# Designing a nanobody against a Methanolobus DUF4258 protein

A histidine projects from a helix of the target, a DUF4258 domain-containing protein from Methanolobus. Two arginines follow it along the helix, and neighbouring strands and loops add aromatic and charged side chains to the site. Every structure and binding effect described here is computed, and however believable, none has been measured.

Target sequence: MGKSDLKHIQDMIIQDKFIVSDHARTRMFQRNVTTDELIKAVNNSSIIEEYPDDRPCPSVLLLGFVNNEAFHVVVADCTDHARIITVYYPAKDKWIENKIRVDDK

Starting nanobody: EVKLVESGGGLVQPGGSLRLSCAASGSLSIFLDIGWYRQTPGKQRDLVADILNGVNLDYGDSVKGRFTISRDNTKNTVYLQMNSLKPEDTAVYYCYGLKRNGNEYWGQGTQVTVSS

A model of the two together, with the target as the first chain:
């Protein structure tokens, strides 16, 4: 299958063609991250991992920024809309430069 | 279907400690997110601590430095070590799991009460 396209995902987010999962919404509330800040983070992001076997839609891990802090967004590319599956601030001891996963074992 | 069962709640004095356990009926590796939320009456459930996307540990701001999440994959169990407990930590604590397909799993909750 084709690879997820960052520009396409960003376009869907800008056009309000996206759904925020309950999980992601809860995380945003806990961290005081607004929808506008989420949109900005996606618009200034890069794909750092791909999950092509995710169902129902393939997903990617984006590295973006909220108020100059590195921010991870797991987003599914469902072709006609995006799904924000979860969000979090990467832990310094688990990610090299916020983008390369450190293997615990 | 996967079940999550909490244990370890109770009544404790301020400054005390408790250790919560969450036993899963299957492998923890099926979860995109596995961890702990807490809820006081009339409020939404708040993140306490979790292990997210396989490795990323996160903590609620009010518990960081005092609470530690850990897991034992051979026992399919997630732990929450709660130290330096305060009255504002009083809540029902829920074990929570999220699979990548979006299915959510909640334990039944265990009460933690911090009071003199």

Numbering is sequential along each chain. Initially, the binder's Asp33, Tyr96 and Leu98 surround the target's His23. The binder's Asp33 and Asp50 form salt bridges with target Arg27, Asp58 and Asp61 with target Arg31, and Arg100 with target Asp54. Each step changes the binder and is compared with the working design, the best so far.

Step 1. Leu32Ala, Asp33Asn and Leu57Met together lower predicted affinity. In the binder's CDR1, Leu32 lay against target Thr86, while Asp33 hydrogen-bonded to target His23 and paired with Arg27. Position 57 had no stable contact. The variant cannot be placed reliably, so the cost of losing hydrophobic bulk cannot be separated from the other changes.

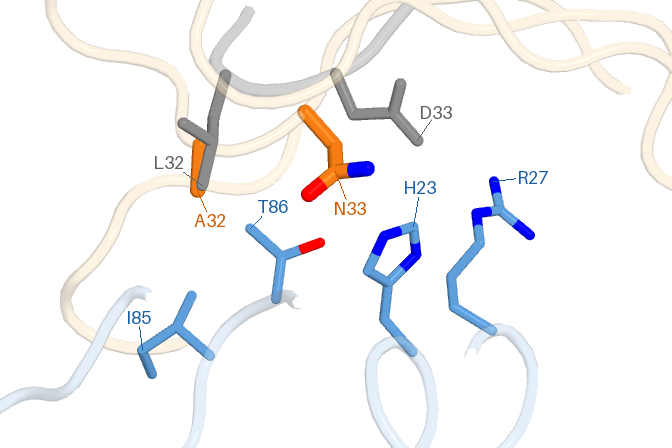
Asp33Asn and Leu32Ala near target His23, Arg27, Ile85 and Thr86, with old side chains gray, new ones orange and target residues blue. These views use one predicted model apiece and draw its polar contacts as dashes; a bond that most other predictions lack is treated as absent in the text.

Step 2. With Leu98Gln and Arg100Glu, predicted affinity is much lower. These CDR3 positions supplied a nonpolar contact with target His23 and the salt bridge to target Asp54. No dependable binding mode emerges, plausibly because glutamate puts a negative charge where the target already has one.

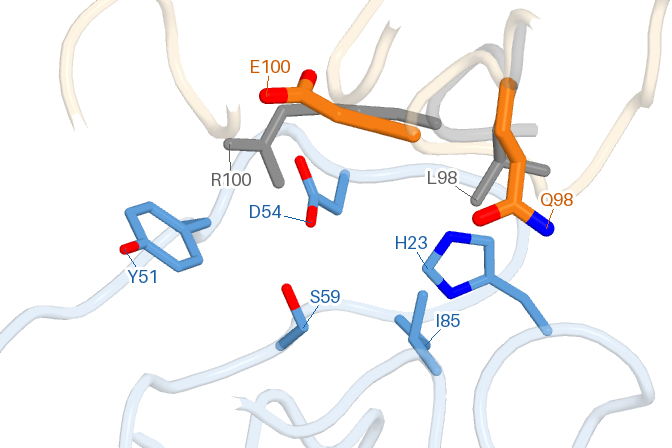
Arg100Glu and Leu98Gln laid onto the earlier pose, near target His23, Tyr51 and Asp54.

Step 3. Leu52Phe, Leu98Val and Arg100Trp are predicted to be strongly deleterious. The binder's Leu52, in CDR2, rested on target Thr86 and Tyr88. The variant's position is uncertain, but valine has less reach toward target His23, and tryptophan offers no charge to target Asp54.

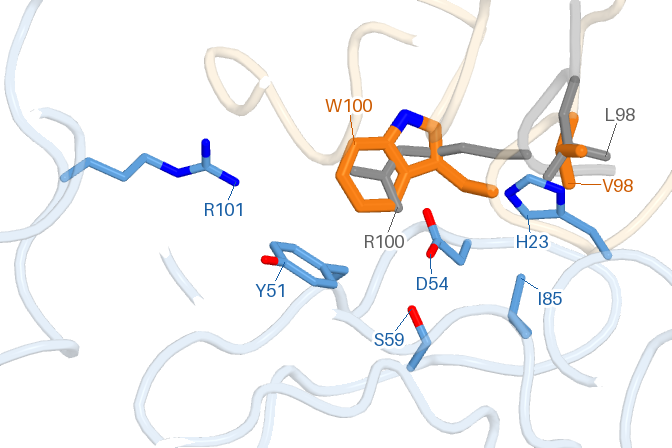
Arg100Trp and Leu98Val near target His23, Tyr51, Asp54 and Ile85.

Step 4. Predicted affinity is lower after Asp50Ser, Leu57Val and Tyr96Arg. The binder's Arg96 keeps the tyrosine's contact with target His23 and adds a hydrogen bond, while position 57 stays uninvolved. However, Ser50 makes no lasting contact and Asp33 turns to target Thr86. Target Arg27 thus loses both salt bridges, a likely cause of the decline.

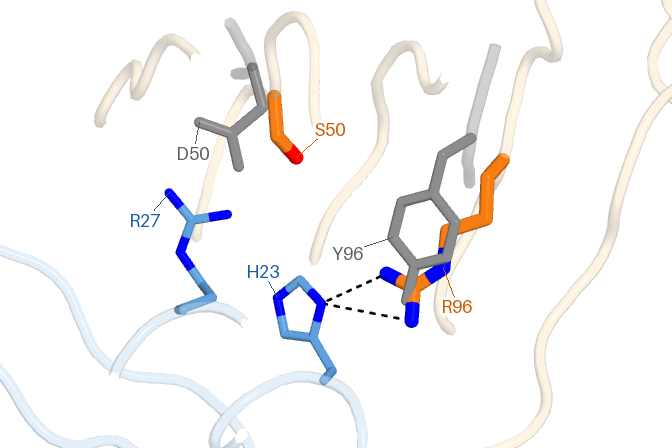
Tyr96Arg and Asp50Ser beside target His23 and Arg27.

Step 5. Asp33Ser with Val55Gly gives higher predicted affinity, and both enter the working design. The binder's Ser33 keeps the hydrogen bond to target His23 but gives up the bridge to Arg27, so that bridge appears dispensable. Gly55 sheds most of valine's contact with target Lys94 and Arg101, and binder Asn53 leaves target Tyr88. In return, the binder's Tyr37 and Asp50 reach His23, suggesting that smaller side chains let it settle around the histidine.

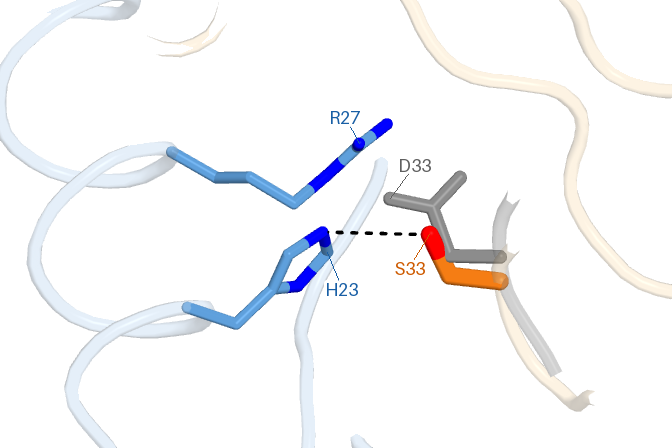
Asp33Ser beside target His23 and Arg27.

Step 6. Asp50Tyr and Gly102Gln leave predicted affinity far lower. The binder's Asp50 served both His23 and Arg27 of the target, and Gly102 only grazed target Ile85. The model finds no convincing complex. Lost charge and added bulk are both reasonable suspects.

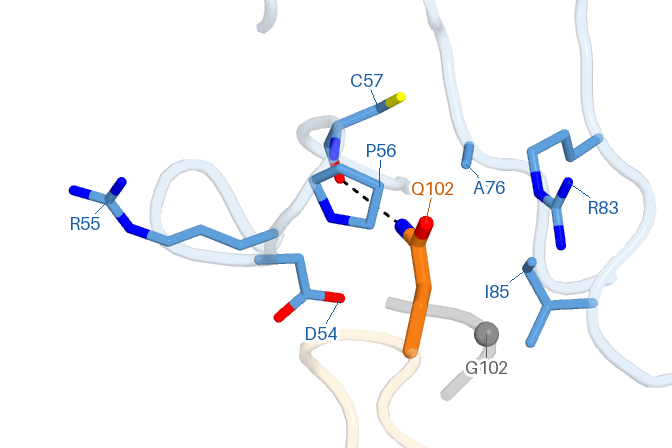
Gly102Gln near target Asp54, Arg55, Pro56 and Ile85.

Step 7. The pair Asn56Asp and Asn103Val is predicted to be deleterious. The binder's Asn56 lay against target Tyr88 and bonded to the backbone of Tyr89 and Ala91. Aspartate, lacking the amide's hydrogen donor, keeps only the Ala91 bond from this set, and engages target Lys94 and Trp95. Binder position 103 has no persistent contact either way, and the cause remains open.

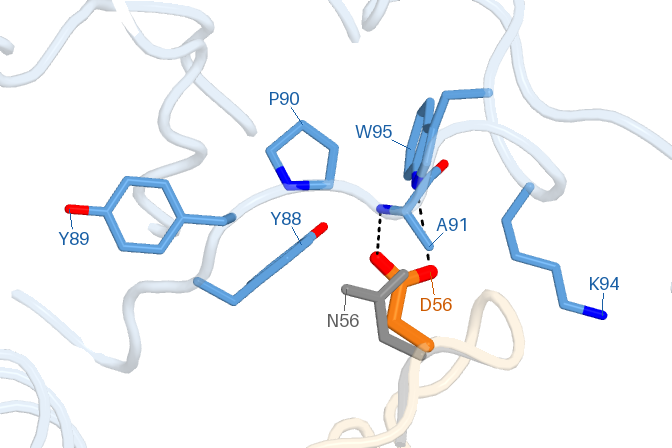
Asn56Asp among target Tyr88, Tyr89, Ala91, Lys94 and Trp95.

Step 8. Predicted affinity falls steeply with Asp50Thr and Arg100Lys, and the variant has no trustworthy placement. Threonine removes a charge facing target Arg27. Lysine keeps its charge but lacks the flat guanidinium group of the binder's Arg100, which paired with target Asp54 while the side chain lay against Tyr51 and Val74. Either loss could matter.

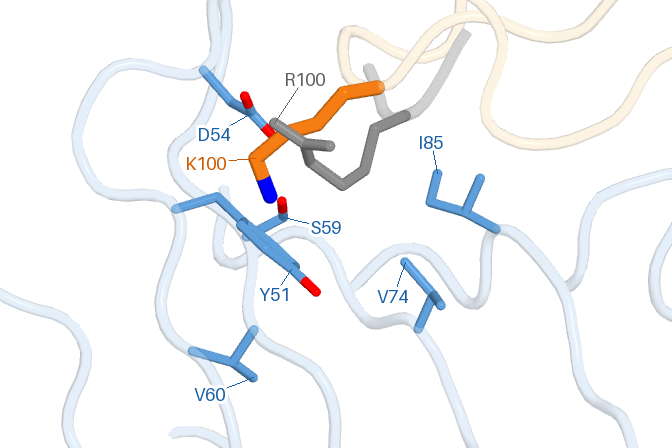
Arg100Lys laid onto the earlier pose, near target Tyr51, Asp54 and Val74.

Step 9. Asn56Asp, Leu57Ile and Glu104Gln are predicted to be beneficial, and all three are carried forward. The binder's Asp56 behaves much as in step 7, though it retains contact with target Tyr88, and Ile57 makes no regular contact. Gln104 removes a negative charge that sat near target Asp22. Relief of that repulsion may explain the gain, which comes despite lost hydrogen bonds to target His23 and Arg101.

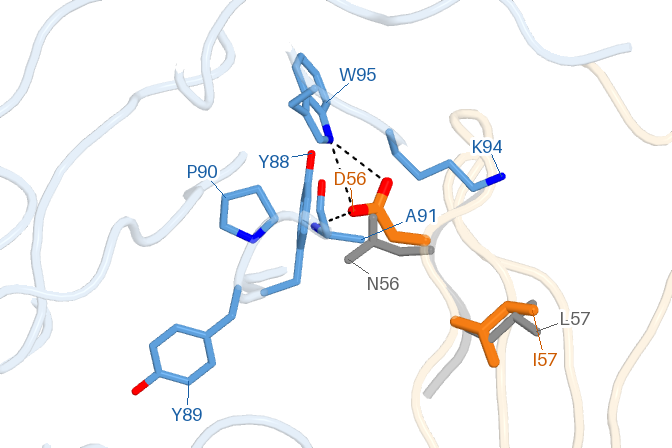
Asn56Asp and Leu57Ile, with target Tyr88, Ala91, Lys94 and Trp95.

Step 10. After Tyr96Asp, Leu98Asn and Arg100Ala, predicted affinity is far lower. The three original side chains covered target His23, Ile85, Tyr51 and Val74 and bridged to Asp54. Their smaller replacements probably strip CDR3 of most of its contact surface, and no reliable complex is found.

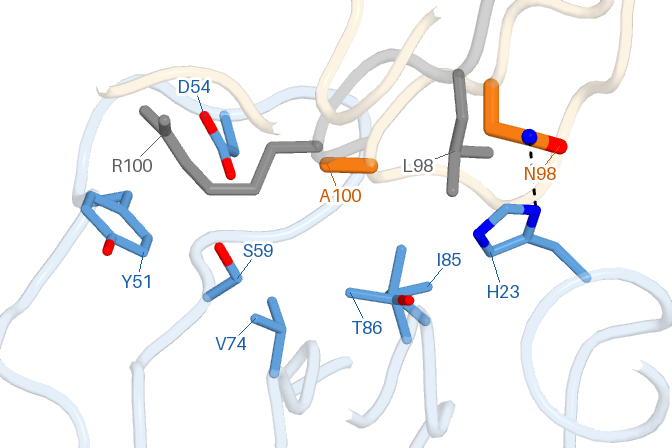
Arg100Ala and Leu98Asn near target His23, Tyr51, Asp54, Val74 and Ile85.

Step 11. Predicted affinity is higher with Ile34Met and Leu52Pro, which join the working design. The binder's Pro52 touches both Arg27 and Tyr88 of the target, where leucine reached only Tyr88. Binder Leu32 gains contact with target Ile85 and Asp50 nestles against His23, although Asp56 loses its contacts with target Tyr88 and Ala91. Proline's compact ring may seat CDR2 better. Binder position 34 stays off the interface, but an indirect contribution is possible.

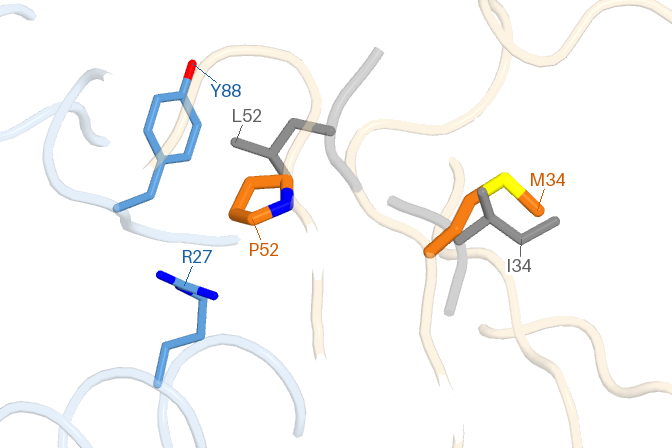
Leu52Pro and Ile34Met, with target Arg27 and Tyr88.

Step 12. Ser33Thr plus Pro52Arg is predicted to be highly deleterious. The binder's Thr33 still meets target His23, but Arg52 keeps only Tyr88 and loses Arg27. The whole nanobody shifts, breaking the backbone bond between its Gly54 and target Ala91. A long, positive side chain probably fits poorly beside the target's arginine.

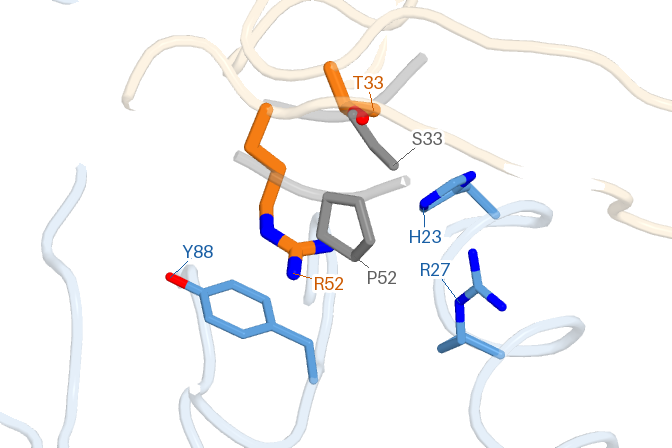
Pro52Arg and Ser33Thr near target His23, Arg27 and Tyr88.

Step 13. Asp50Asn and Arg100Gly make predicted affinity much lower, leaving the binding mode unresolved. Asparagine preserves the aspartate's shape but not its charge, and glycine has no side chain. The binder therefore loses the charges these positions presented to target Arg27 and Asp54.

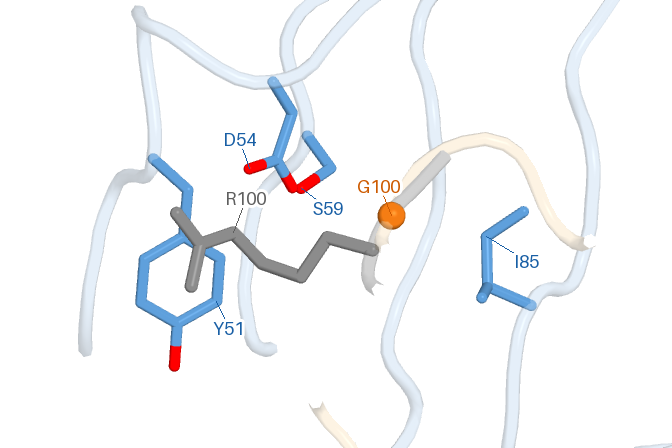
Arg100Gly near target Tyr51, Asp54, Ser59 and Ile85.

Step 14. With Gly54Glu and Lys99Arg, predicted affinity is lower. The binder's Glu54 keeps glycine's backbone bonds to target Ala91 and Trp95, lies against Lys94 and bridges to Arg101. Binder Asp56 also gains bridges to target Arg27 and Arg31. Position 99 only skims target Ile85, as before, and binder Leu32 loses its contact there. These mostly added contacts do not explain the result.

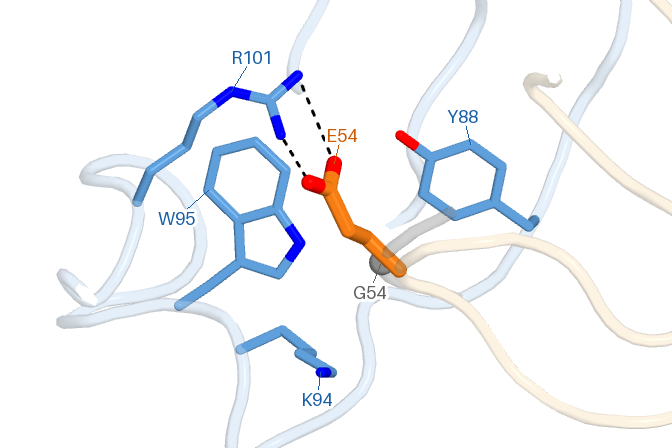
Gly54Glu among target Tyr88, Lys94, Trp95 and Arg101.

Step 15. Pro52Tyr and Gly55Tyr bring a large drop in predicted affinity. The binder's Pro52 sat against target Arg27 and Tyr88, and Gly55 brushed the target from Tyr88 to Ala91. The variant cannot be positioned with confidence, and two aromatic rings may simply crowd this part of CDR2.

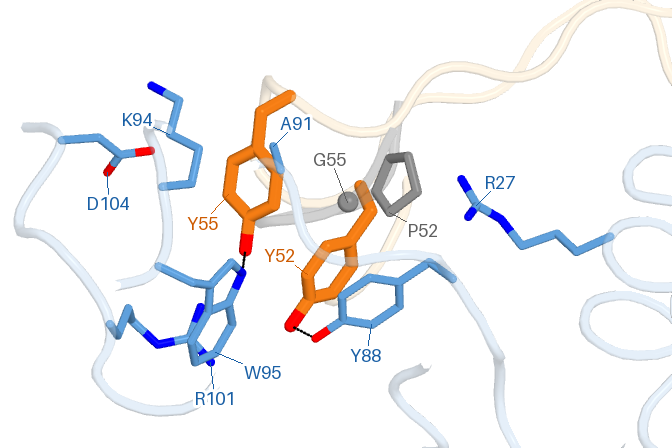
Pro52Tyr and Gly55Tyr near target Arg27, Tyr88, Ala91 and Lys94.

Step 16. Asn53Asp, Gly54Lys and Leu98Phe are predicted to be severely deleterious. The binder's Asn53 made only light contact, whereas Asp53 lies near the negative target Asp104. Binder Lys54 keeps its backbone bonds and bridges to that aspartate, but approaches the positive target Lys94 and Arg101. Phe98 trades target Thr86 for Ile85, while binder Tyr96 loses target His23. Repulsion and disturbed packing may both contribute.

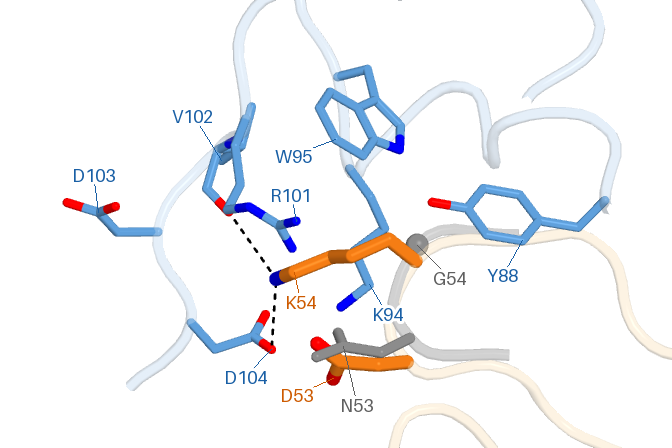
Gly54Lys and Asn53Asp near target Lys94, Trp95, Arg101 and Asp104.

Step 17. Predicted affinity is lower for Ile57Thr with Gln104Arg. Binder position 57 keeps its backbone bond to target Arg31. Where glutamine grazed target His23, Arg104 also grazes Asp22 and Thr26 but forms no salt bridge. Binder Asp50 loses its close fit against His23, though little else in the contacts accounts for the decline.

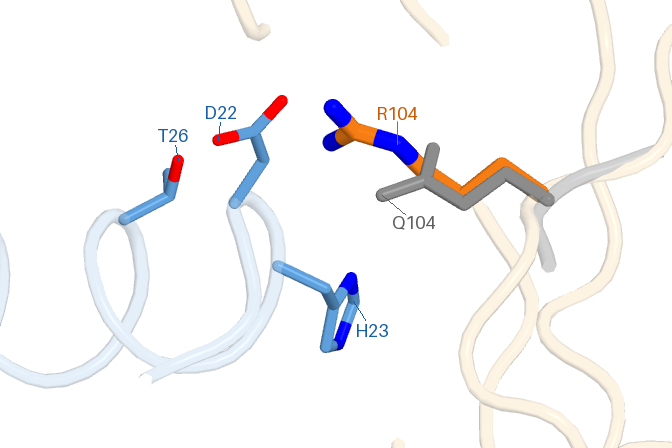
Gln104Arg beside target Asp22, His23 and Thr26.

Step 18. Ser33Asn, Asn53Asp and Asp56Trp yield far lower predicted affinity and no credible pose. The binder's Ser33 fitted against target His23, and the backbone of Asp56 bonded to target Arg27 and Tyr89. Larger residues may disrupt both places, while Asp53 could again face target Asp104.

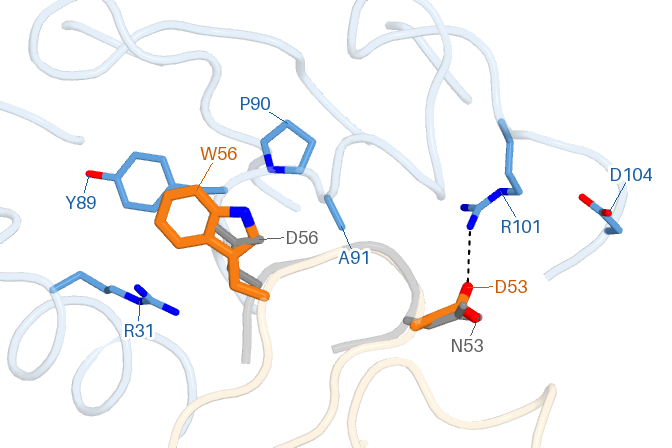
Asp56Trp and Asn53Asp near target Arg31, Tyr89, Arg101 and Asp104.

Step 19. Combining Asp56Asn with Ile57Thr makes predicted affinity much lower. The backbone bonds from binder position 56 to target Tyr89 and from 57 to target Arg31 survive, but the other bond at 56 moves from target Arg27 to Arg31. Binder Pro52 loses Arg27, and Asp50 shifts its packing from target His23 to Arg27. Removing an acid near two arginines may unsettle CDR2, though Thr57, also present in step 17, could share the blame.

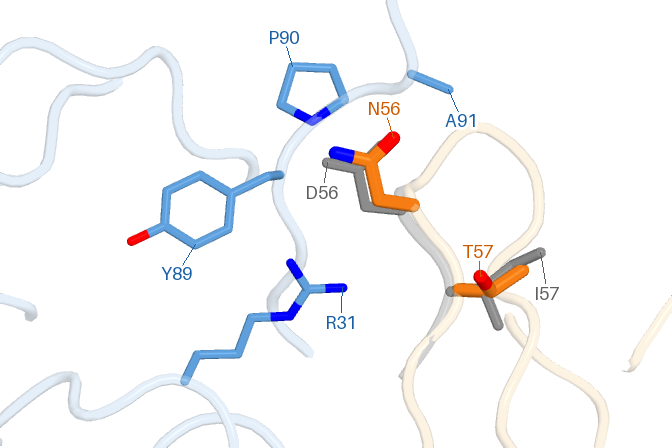
Asp56Asn and Ile57Thr near target Arg31, Tyr89, Pro90 and Ala91.

The best design overall comes from step 11 and carries Asp33Ser, Ile34Met, Leu52Pro, Val55Gly, Asn56Asp, Leu57Ile and Glu104Gln. Its predicted affinity is far higher than the starting nanobody's, and its interface is modelled with confidence.

Final nanobody: EVKLVESGGGLVQPGGSLRLSCAASGSLSIFLSMGWYRQTPGKQRDLVADIPNGGDIDYGDSVKGRFTISRDNTKNTVYLQMNSLKPEDTAVYYCYGLKRNGNQYWGQGTQVTVSS

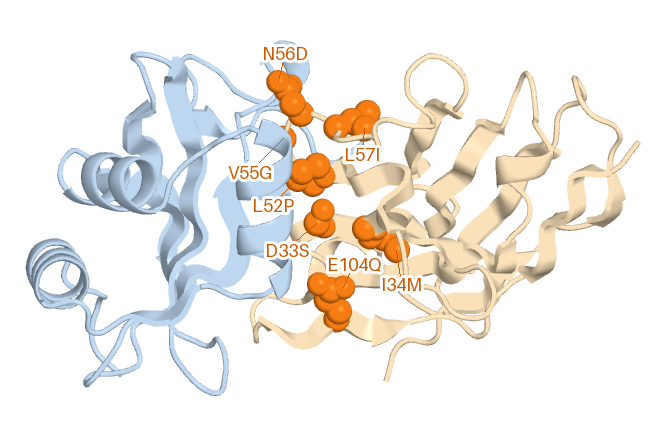
The final complex, with the target pale blue, the binder pale orange and side chains that differ from the start as orange spheres.

Because the changes came in groups, each preference is an inference. The predictions favor enclosing target His23 with a small Ser33, Asp50, Tyr96 and Leu98 from the binder, while its Leu32 covers target Val74, Ile85 and Thr86. They favor acids at binder positions 50 and 58 to meet target Arg27 and Arg31, and arginine at 100 to meet target Asp54 and Tyr51. Every variant that replaces the binder's Asp50, Leu98 or Arg100 has lower predicted affinity.

In CDR2, the predictions favor a compact Pro52 against target Arg27 and Tyr88, glycines at 54 and 55, and Asp56 with Ile57, a stretch that binds largely through backbone hydrogen bonds. They disfavor bulky residues at binder positions 52, 55 and 56, charged ones at 53, 54 and 104, and the loss of the charges at 50 and 100.